Student: Which surface of the target does this antibody cover? The target is Phage-related protein, perhaps one domain of it, and these are the sequences we start from.
Target: MKESLIQKKILDFLKKRGCYAVKVIAANESGTPDILACCNGKFVGIEVKAGRNKPTKLQMHKLEKIKEAAGISMVAYSVEDVEKMLEDDNG
Starting binder: VH: QVHLVQSGAEVKKPGASVKVSCKASGYTLTYYSMHWVRQAPGQRLEWMGWIGAYRGRTRYSQKFQDRVTITRDTSASTAYMELSSLRSEDTAVYYCALGDFFVVSLDLSIWGQGTMVTVSS VL: DIVMTQSPDSLAVSLGERATINCKSSQNVLRKNNGADQLAWYQQKPGQPPKLLFYWADDRVSGVPDRFSGSGSGTDFTLTISSLQAEDVAVYYCHQYLSYPPTFGGGTKVEIK

Backbone model:
Amino acid sequence: MKESLIQKKILDFLKKRGCYAVKVIAANESGTPDILACCNGKFVGIEVKAGRNKPTKLQMHKLEKIKEAAGISMVAYSVEDVEKMLEDDNG
Amino acid sequence: QVHLVQSGAEVKKPGASVKVSCKASGYTLTYYSMHWVRQAPGQRLEWMGWIGAYRGRTRYSQKFQDRVTITRDTSASTAYMELSSLRSEDTAVYYCALGDFFVVSLDLSIWGQGTMVTVSS
Amino acid sequence: DIVMTQSPDSLAVSLGERATINCKSSQNVLRKNNGADQLAWYQQKPGQPPKLLFYWADDRVSGVPDRFSGSGSGTDFTLTISSLQAEDVAVYYCHQYLSYPPTFGGGTKVEIK
Repeated sequence: MKESLIQKKILDFLKKRGCYAVKVIAANESGTPDILACCNGKFVGIEVKAGRNKPTKLQMHKLEKIKEAAGISMVAYSVEDVEKMLEDDNG
Repeated sequence: QVHLVQSGAEVKKPGASVKVSCKASGYTLTYYSMHWVRQAPGQRLEWMGWIGAYRGRTRYSQKFQDRVTITRDTSASTAYMELSSLRSEDTAVYYCALGDFFVVSLDLSIWGQGTMVTVSS
Repeated sequence: DIVMTQSPDSLAVSLGERATINCKSSQNVLRKNNGADQLAWYQQKPGQPPKLLFYWADDRVSGVPDRFSGSGSGTDFTLTISSLQAEDVAVYYCHQYLSYPPTFGGGTKVEIK
């Protein structure tokens, strides 16, 4: 599945869940996550990957910065990954 | 650099409980899920359970679900694993460990030093 | 539960020779959403916690020497040490993390002959 399609599905899921979610087109900092959202008052950053593609070192660093600021961040390969993270559900 | 430091070795009698602590430095516990894994002498590693980063939801191995409780104190950057109704076969080294940044990944990249728990009469 | 079976249980290899460790899972461990086998390899030395060497079967962790390689797919996996060094004496474990509970192999002890 192409990365852009996965991004669209994640955006649609977040919006249906009641999150404010946007795809990041441009930002003043390199490595900004593909999707930023506010879910139940929490800042959420999601880097989206397809297949076995991995985030760059810079992308991982930016995700860590979100966590350091008490936000939620992840690398996602599917909508299911996002749903599990938001629910602390691995099963 | 993230580092996990566990509480010291313990000797317990059958029927007692043990509570092992795992203190994280270099991050806040709400950043990553934390897993508990044990290893009896000469045996394979055995997953016991985990506590999630976001809501602090727990999931336990079916084998341990009646006897294990995993908790955290985010203000102290410390997680805890308590195992009750101890038996001699619970003699093992108990580890805390973090998954990496992938929510559904259980590849455990950062481990505490281990806590030896000996159960003997 | 997914059963992880390692072979051999122990292996004695001369310095500089090749060591081959096999791991078989009772079920396929491929995660469809990323096309990666949810299989890890760990090295454990006496008195130490396990050290992660590979994830996704063949993805090397930074700092792991090039003489280590992971391979295989589905249910059959291999860890290979192309030229055994003294510091490679350890017990090696495979680990599946596709489904709960995540499970480990029985271990393979690697010794110098």

Tutor: It covers a patch with two characters. One part is a greasy strip, C39, I72, M74, M85 and L86, with K42 beside it. Around that lie charged stretches: acidic E64, E68, D81, E87, D88 and D89, and basic R52 and K54 in a loop. In the starting model, VH covers the strip and the D88 stretch, while VL grips the R52 loop and reaches S78 and N90. Numbers simply count along each chain as shown. Both the structures and the verdicts here are computed predictions, not laboratory results.

Student: The first step is VH R55N/VL W56I. What do the old residues do?

Tutor: VH R55 forms a salt bridge with the target's E87, although it also sits near R17, a like charge. VL W56 packs on K54 and Y77, and its backbone hydrogen-bonds to R52. The predicted effect of the pair is strongly negative, so the parent sequence stays as it is. The model finds no reliable placement for either new residue. Asparagine carries no charge to pair with E87, which may contribute, but the step cannot separate the two mutations.

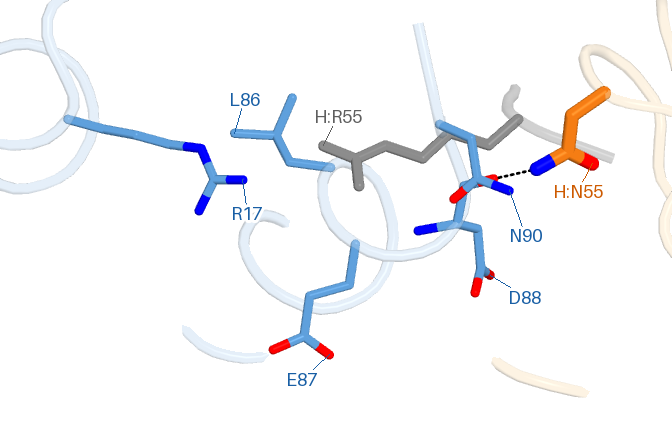
VH R55N near R17, L86, E87, D88 and N90 of the target, with the old side chain in gray, the new one in orange and target residues in blue. In every panel, a dashed line is a polar contact in that particular model; a bond that most other predictions lack is treated as absent in the text.

Student: Next is VH F102T/VL R31Y, on the same parent sequence.

Tutor: VH F102 packs on V75, and VL R31 lies close to K84, positive near positive. This pair is predicted to improve binding, and both mutations are carried forward. T102 now packs on M60, while VL Y31 hydrogen-bonds to D81 and packs against it. Swapping a like-charge clash for a polar contact is a plausible reason, though F102T shares the credit.

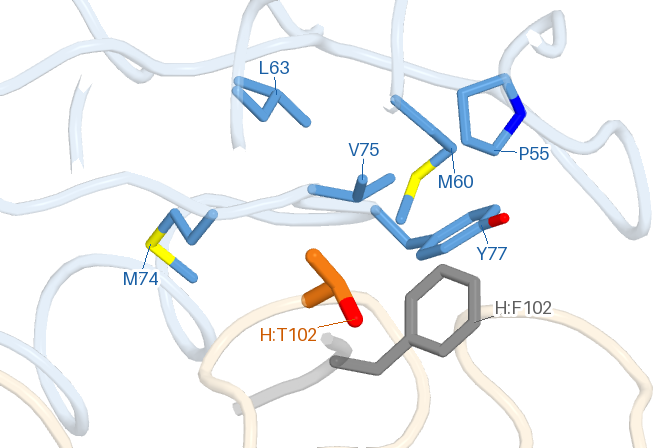
VH F102T with target residues P55, M60, L63, M74, V75 and Y77.

Student: Now three together: VH V103W/VL N34D/VL A36L.

Tutor: VH V103 packs on V75. VL N34 packs on Y77 and pairs backbone to backbone with R52, and VL A36 packs on R52. The predicted effect is negative, and none of the three is kept. W103 only grazes N90, L36 only grazes R52, and D34 keeps Y77 but loses the backbone pairing. The bulkier side chains gain no contact from their size, which suggests they fit poorly here. Which mutation costs most is unknown.

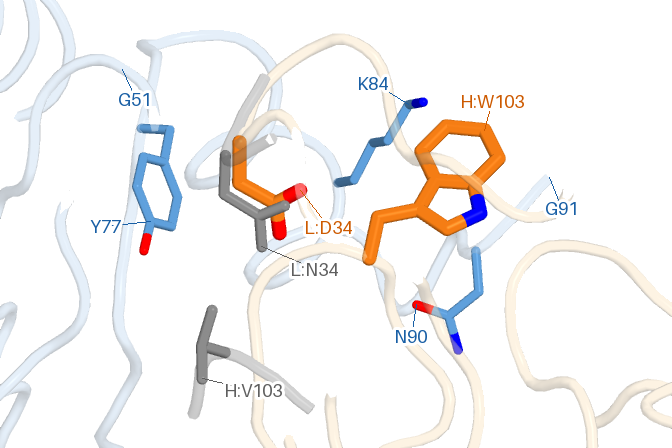
VH V103W and VL N34D with target residues G51, Y77, K84, N90 and G91.

Student: What about VH Y31V/VH D100E?

Tutor: VH Y31 packs on A70 and I72, whereas D100 has no steady contact with the target. The predicted effect is neutral, so the parent sequence is unchanged. V31 still packs on A70, adds K67 and gains a backbone hydrogen bond to K67. E100 touches nothing, as before. Valine is smaller but still nonpolar, which may be why the exchange is tolerated.

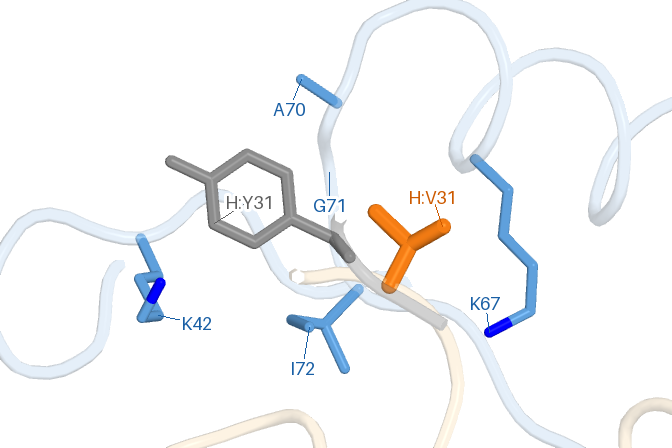
VH Y31V with target residues K42, K67, A70, G71 and I72.

Student: The next step returns to VL 31, with VH L106M/VL Y31L.

Tutor: VH L106 just brushes N90. VL Y31 is the newer tyrosine, hydrogen-bonded to D81. Together, these mutations are predicted to impair binding severely, and the parent sequence keeps both old residues. Neither new side chain gets a dependable position in the model. Leucine cannot make a side-chain hydrogen bond to D81, a likely part of the loss, but L106M is not ruled out.

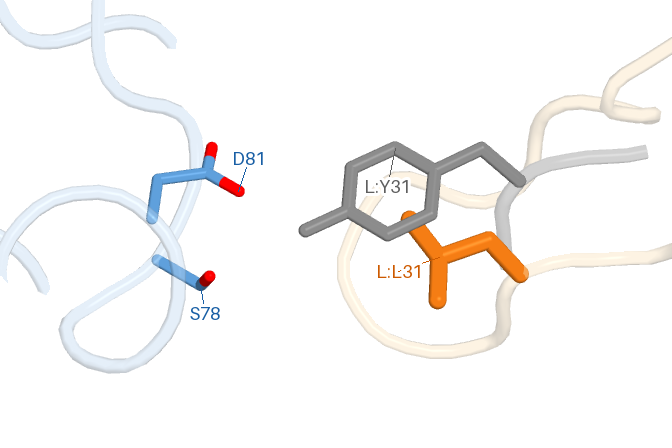
VL Y31L with target residues S78 and D81.

Student: And VH Y27D/VH G52V?

Tutor: VH Y27 hydrogen-bonds to E68 and packs on it, while G52 makes only slight contact with D88. The predicted effect is strongly negative, and neither mutation goes forward. Again the new residues cannot be placed with confidence. Aspartate would set a negative charge beside E68, so repulsion is a reasonable suspect. Valine at 52 may matter too; the step doesn't say.

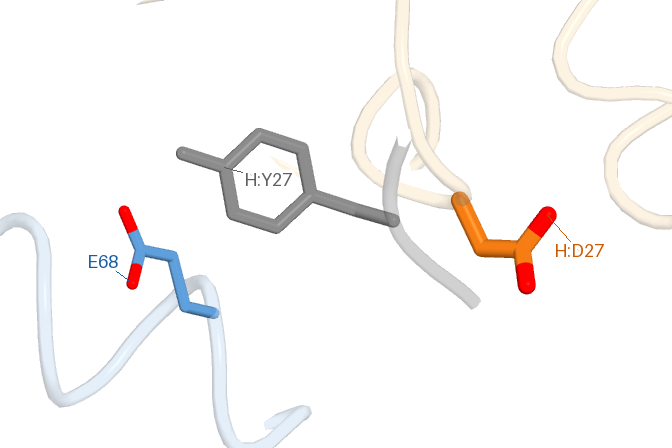
VH Y27D facing E68 of the target.

Student: Now VH Y54N/VH R59G. Position 54 looks busy.

Tutor: It is. The side chain of VH Y54 hydrogen-bonds to N40 and to the backbone of C39, and it packs on C39, K42, M85 and L86. Its own backbone bonds to D88. R59 forms a salt bridge with D89. The predicted effect is nil, more or less, and the parent sequence stands. N54 packs on I72, hydrogen-bonds to the backbone of M85 and keeps the D88 bond; G59 touches nothing. Asparagine's polar side chain may make up for some of the lost packing.

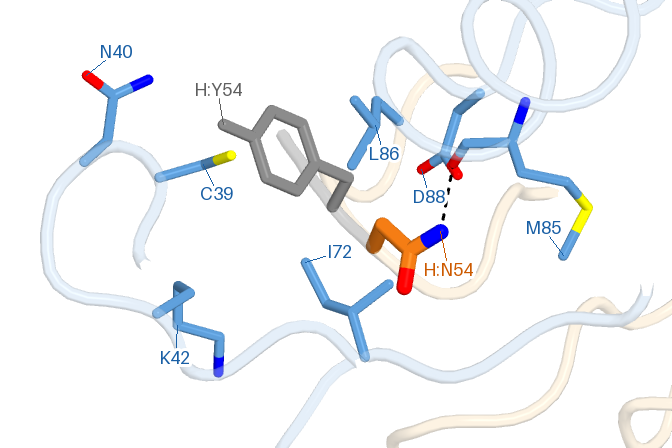
VH Y54N with target residues C39, N40, K42, I72, M85, L86 and D88.

Student: The same position changes differently in VH A53Q/VH Y54F.

Tutor: VH A53 offers only a backbone hydrogen bond to D88, and Y54 has the contacts just described. This step is predicted to improve binding, so Q53 and F54 join the parent sequence. F54 gives up the side-chain hydrogen bonds but still packs on C39, K42, M85 and L86, and adds I72. Q53 packs on M85, and both residues keep their backbone bonds to D88. A nonpolar aromatic ring seems well matched to this greasy strip, though Q53 may deserve part of the credit.

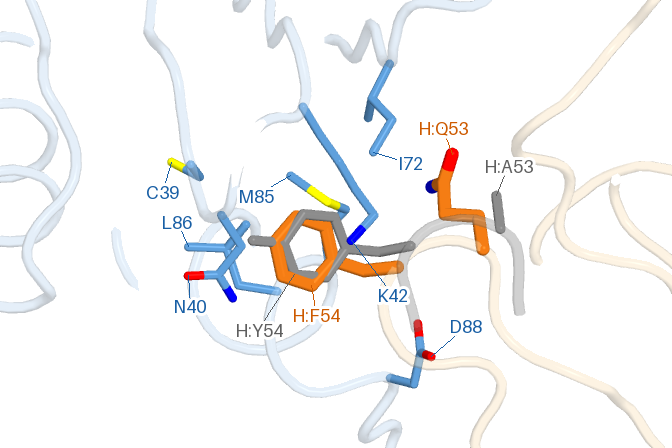
VH A53Q and VH Y54F with target residues C39, N40, K42, I72, M85, L86 and D88.

Student: Two prolines now: VH Y27P/VL G35P.

Tutor: VH Y27 packs on E68, and VL G35 barely meets R52. The predicted effect is negative, and both prolines are dropped. Yet P27 packs on K67 as well as E68, and P35 packs on G51, so the direct contacts don't explain the result. One possible cost is next door: VL N34 loses its backbone pairing with R52, although its side chain gains a hydrogen bond to the backbone of G51.

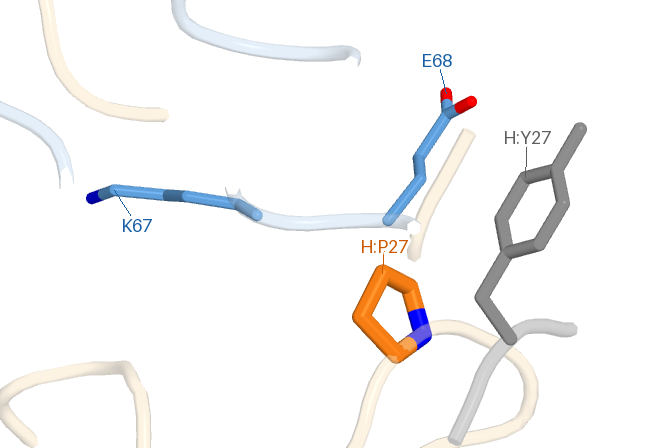
VH Y27P with target residues K67 and E68.

Student: Then VH G52E/VH R59Y/VH L106I.

Tutor: The old residues do little. G52 lightly touches D88, R59 skims N90 and G91, and L106 has no lasting contact. Even so, the trio is predicted to impair binding badly, and the parent sequence does not change. The model cannot settle any of the three new residues. Glutamate at 52 would bring negative charge close to D88, which could be part of the trouble, but the three are not tested apart.

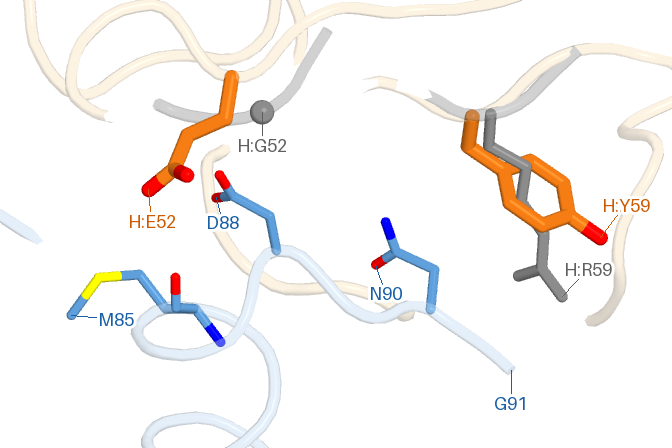
VH G52E and VH R59Y with target residues M85, D88, N90 and G91.

Student: How about VH Y31D/VH R57H/VH R59H?

Tutor: VH Y31 packs on K42 and I72. R57 packs on D88 and makes a backbone hydrogen bond to it, and R59 skims N90 and G91. The predicted effect is negative, so all three are set aside. H57 keeps its D88 contacts and adds a side-chain hydrogen bond to the backbone of E87. H59 bonds to the backbone of D88 and packs on D89. D31, however, hardly touches K67. Losing nonpolar contact at 31 is therefore the likelier cause, but this remains an inference.

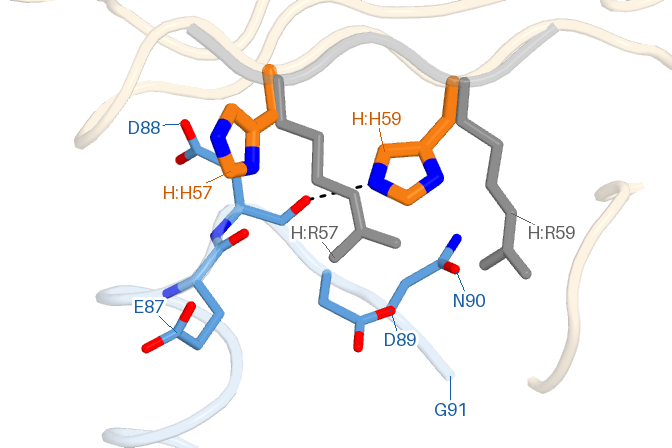
VH R57H and VH R59H with target residues E87, D88, D89, N90 and G91.

Student: Position 54 comes up again in VH F54M/VH R57P.

Tutor: VH F54 packs on C39, K42, I72, M85 and L86, with a backbone hydrogen bond to D88. R57 also packs on D88 and bonds to it through its backbone. Predicted binding falls sharply, and F54 and R57 stay. M54 holds K42 and I72 and adds D89, but loses C39, M85, L86 and the D88 bond. P57 still packs on D88, without the hydrogen bond. Q53 loses its D88 bond as well, and R55 its salt bridge with E87. Methionine is nonpolar but has no aromatic ring, which may explain some of the lost packing; the proline may be equally to blame.

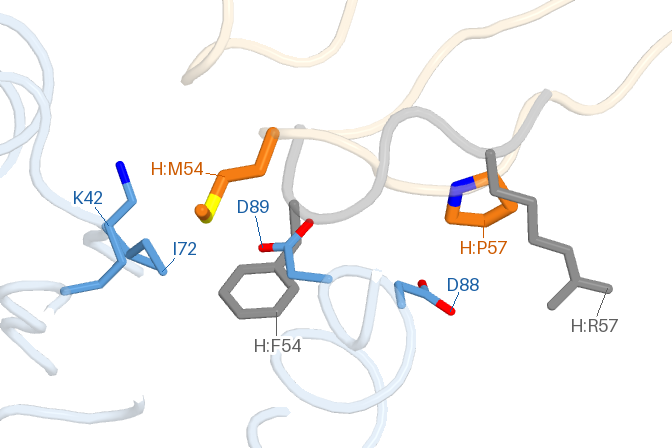
VH F54M and VH R57P with target residues K42, I72, D88 and D89.

Student: What if two side chains are cut back, as in VH Y27G/VH R59S?

Tutor: VH Y27 packs on E68, and R59 has only its faint touch on N90 and G91. The predicted effect is negligible, and the parent sequence is kept. Neither G27 nor S59 has a steady contact with the target. It seems the model puts little weight on what these two side chains were doing, at least when they are lost together.

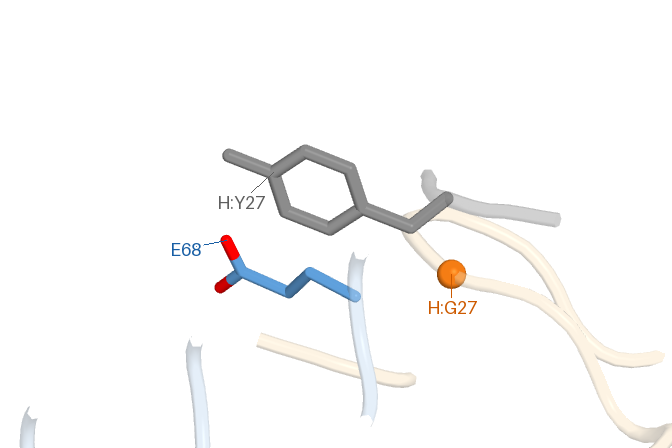
VH Y27G near E68 of the target.

Student: Now a swap of similar residues, VH Y32F/VH F101Y.

Tutor: Neither old residue has a steady contact with the target. The pair is nonetheless predicted to improve binding, and F32 and Y101 enter the parent sequence. The new residues don't make steady contact either. Elsewhere, VH T30 gains packing on A70, while R55 loses packing on E87 and V103 loses D81. These contacts don't account for the gain, so the cause stays open.

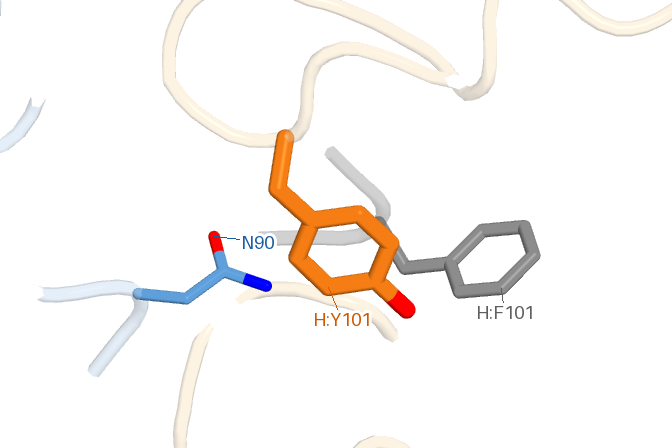
VH F101Y near N90 of the target.

Student: Next come two tyrosines, VH V103Y/VH V104Y.

Tutor: VH V103 has no steady contact at this point, and V104 packs on Y77. The predicted effect is flat, so the valines remain. Y103 scarcely reaches P55, but Y104 packs on M74, D81, K84 and M85 and hydrogen-bonds to N90. That is much more contact for no predicted gain. Perhaps burying a polar, bulky side chain costs as much as it returns.

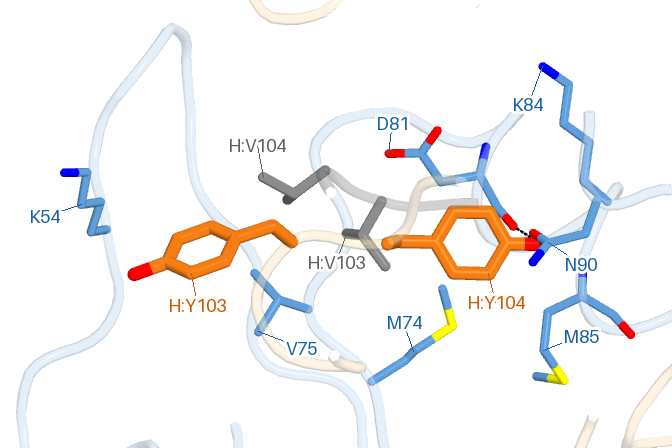
VH V103Y and VH V104Y with target residues K54, M74, V75, D81, K84, M85 and N90.

Student: And VH V104G/VL L98R/VL Y100T?

Tutor: VH V104 packs on Y77, VL L98 touches nothing steadily, and VL Y100 lightly meets N90 and G91. The predicted effect is positive, and all three are carried forward. G104 and R98 have no steady contact, but T100 hydrogen-bonds to N90, both to its backbone and to its side chain. VH W50 also gains packing on D89. A small polar residue seems to suit N90, yet the other two mutations may contribute.

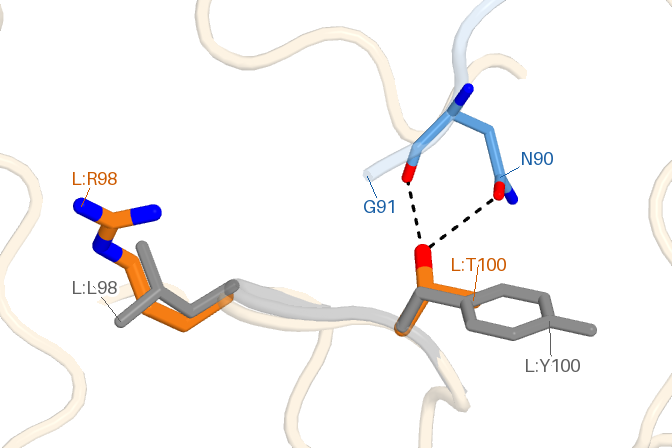
VL L98R and VL Y100T with target residues N90 and G91.

Student: So where does the parent sequence end up?

Tutor: That product is the best design overall, and its predicted binding is far better than the starting binder's. It carries VH Y32F/A53Q/Y54F/F101Y/F102T/V104G and VL R31Y/L98R/Y100T.
Final binder: VH: QVHLVQSGAEVKKPGASVKVSCKASGYTLTYFSMHWVRQAPGQRLEWMGWIGQFRGRTRYSQKFQDRVTITRDTSASTAYMELSSLRSEDTAVYYCALGDYTVGSLDLSIWGQGTMVTVSS VL: DIVMTQSPDSLAVSLGERATINCKSSQNVLYKNNGADQLAWYQQKPGQPPKLLFYWADDRVSGVPDRFSGSGSGTDFTLTISSLQAEDVAVYYCHQYRSTPPTFGGGTKVEIK

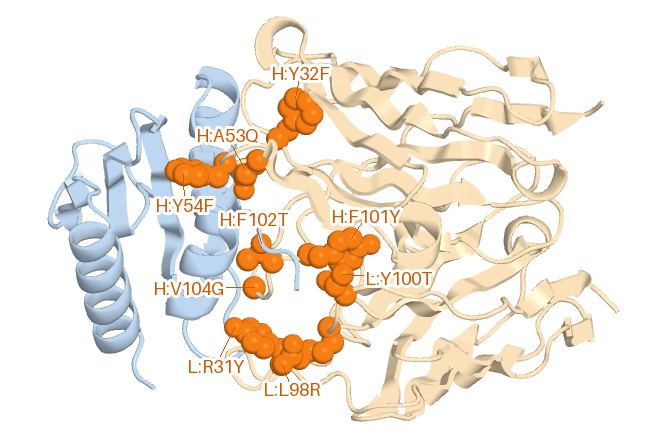
The whole final complex, with the target in pale blue, the binder in pale orange and the side chains that differ from the start as orange spheres.

Student: What does this target want from a binder, then?

Tutor: The predictions favor matching each part of the patch.

At VH 54, the greasy strip favors an aromatic, nonpolar side chain. Phenylalanine is in the best design; asparagine holds even beside R59G, and methionine fares badly beside R57P. Nearby, VH 53 to 57 line up backbone hydrogen bonds to D88, which look worth protecting. R55 faces E87 and is best left alone, as is G52, since both steps that replace it fail badly in mixed company.

VH 31 tolerates valine, but aspartate appears in a losing trio, so nonpolar contact looks safer. VH 27 and 59 can apparently be trimmed, but avoid adding negative charge beside E68 or D88.

On VL, D58 and D59 form salt bridges with R52 and K54 from start to finish, and W56 packs beside them. Tyrosine suits position 31, near D81, better than arginine or leucine, though always with a partner mutation. Small, polar threonine at 100 fits N90. Changes at 34 to 36 appear only in losing steps.

Finally, don't chase contact for its own sake: bulk at VH 103 and 104 brings no predicted benefit.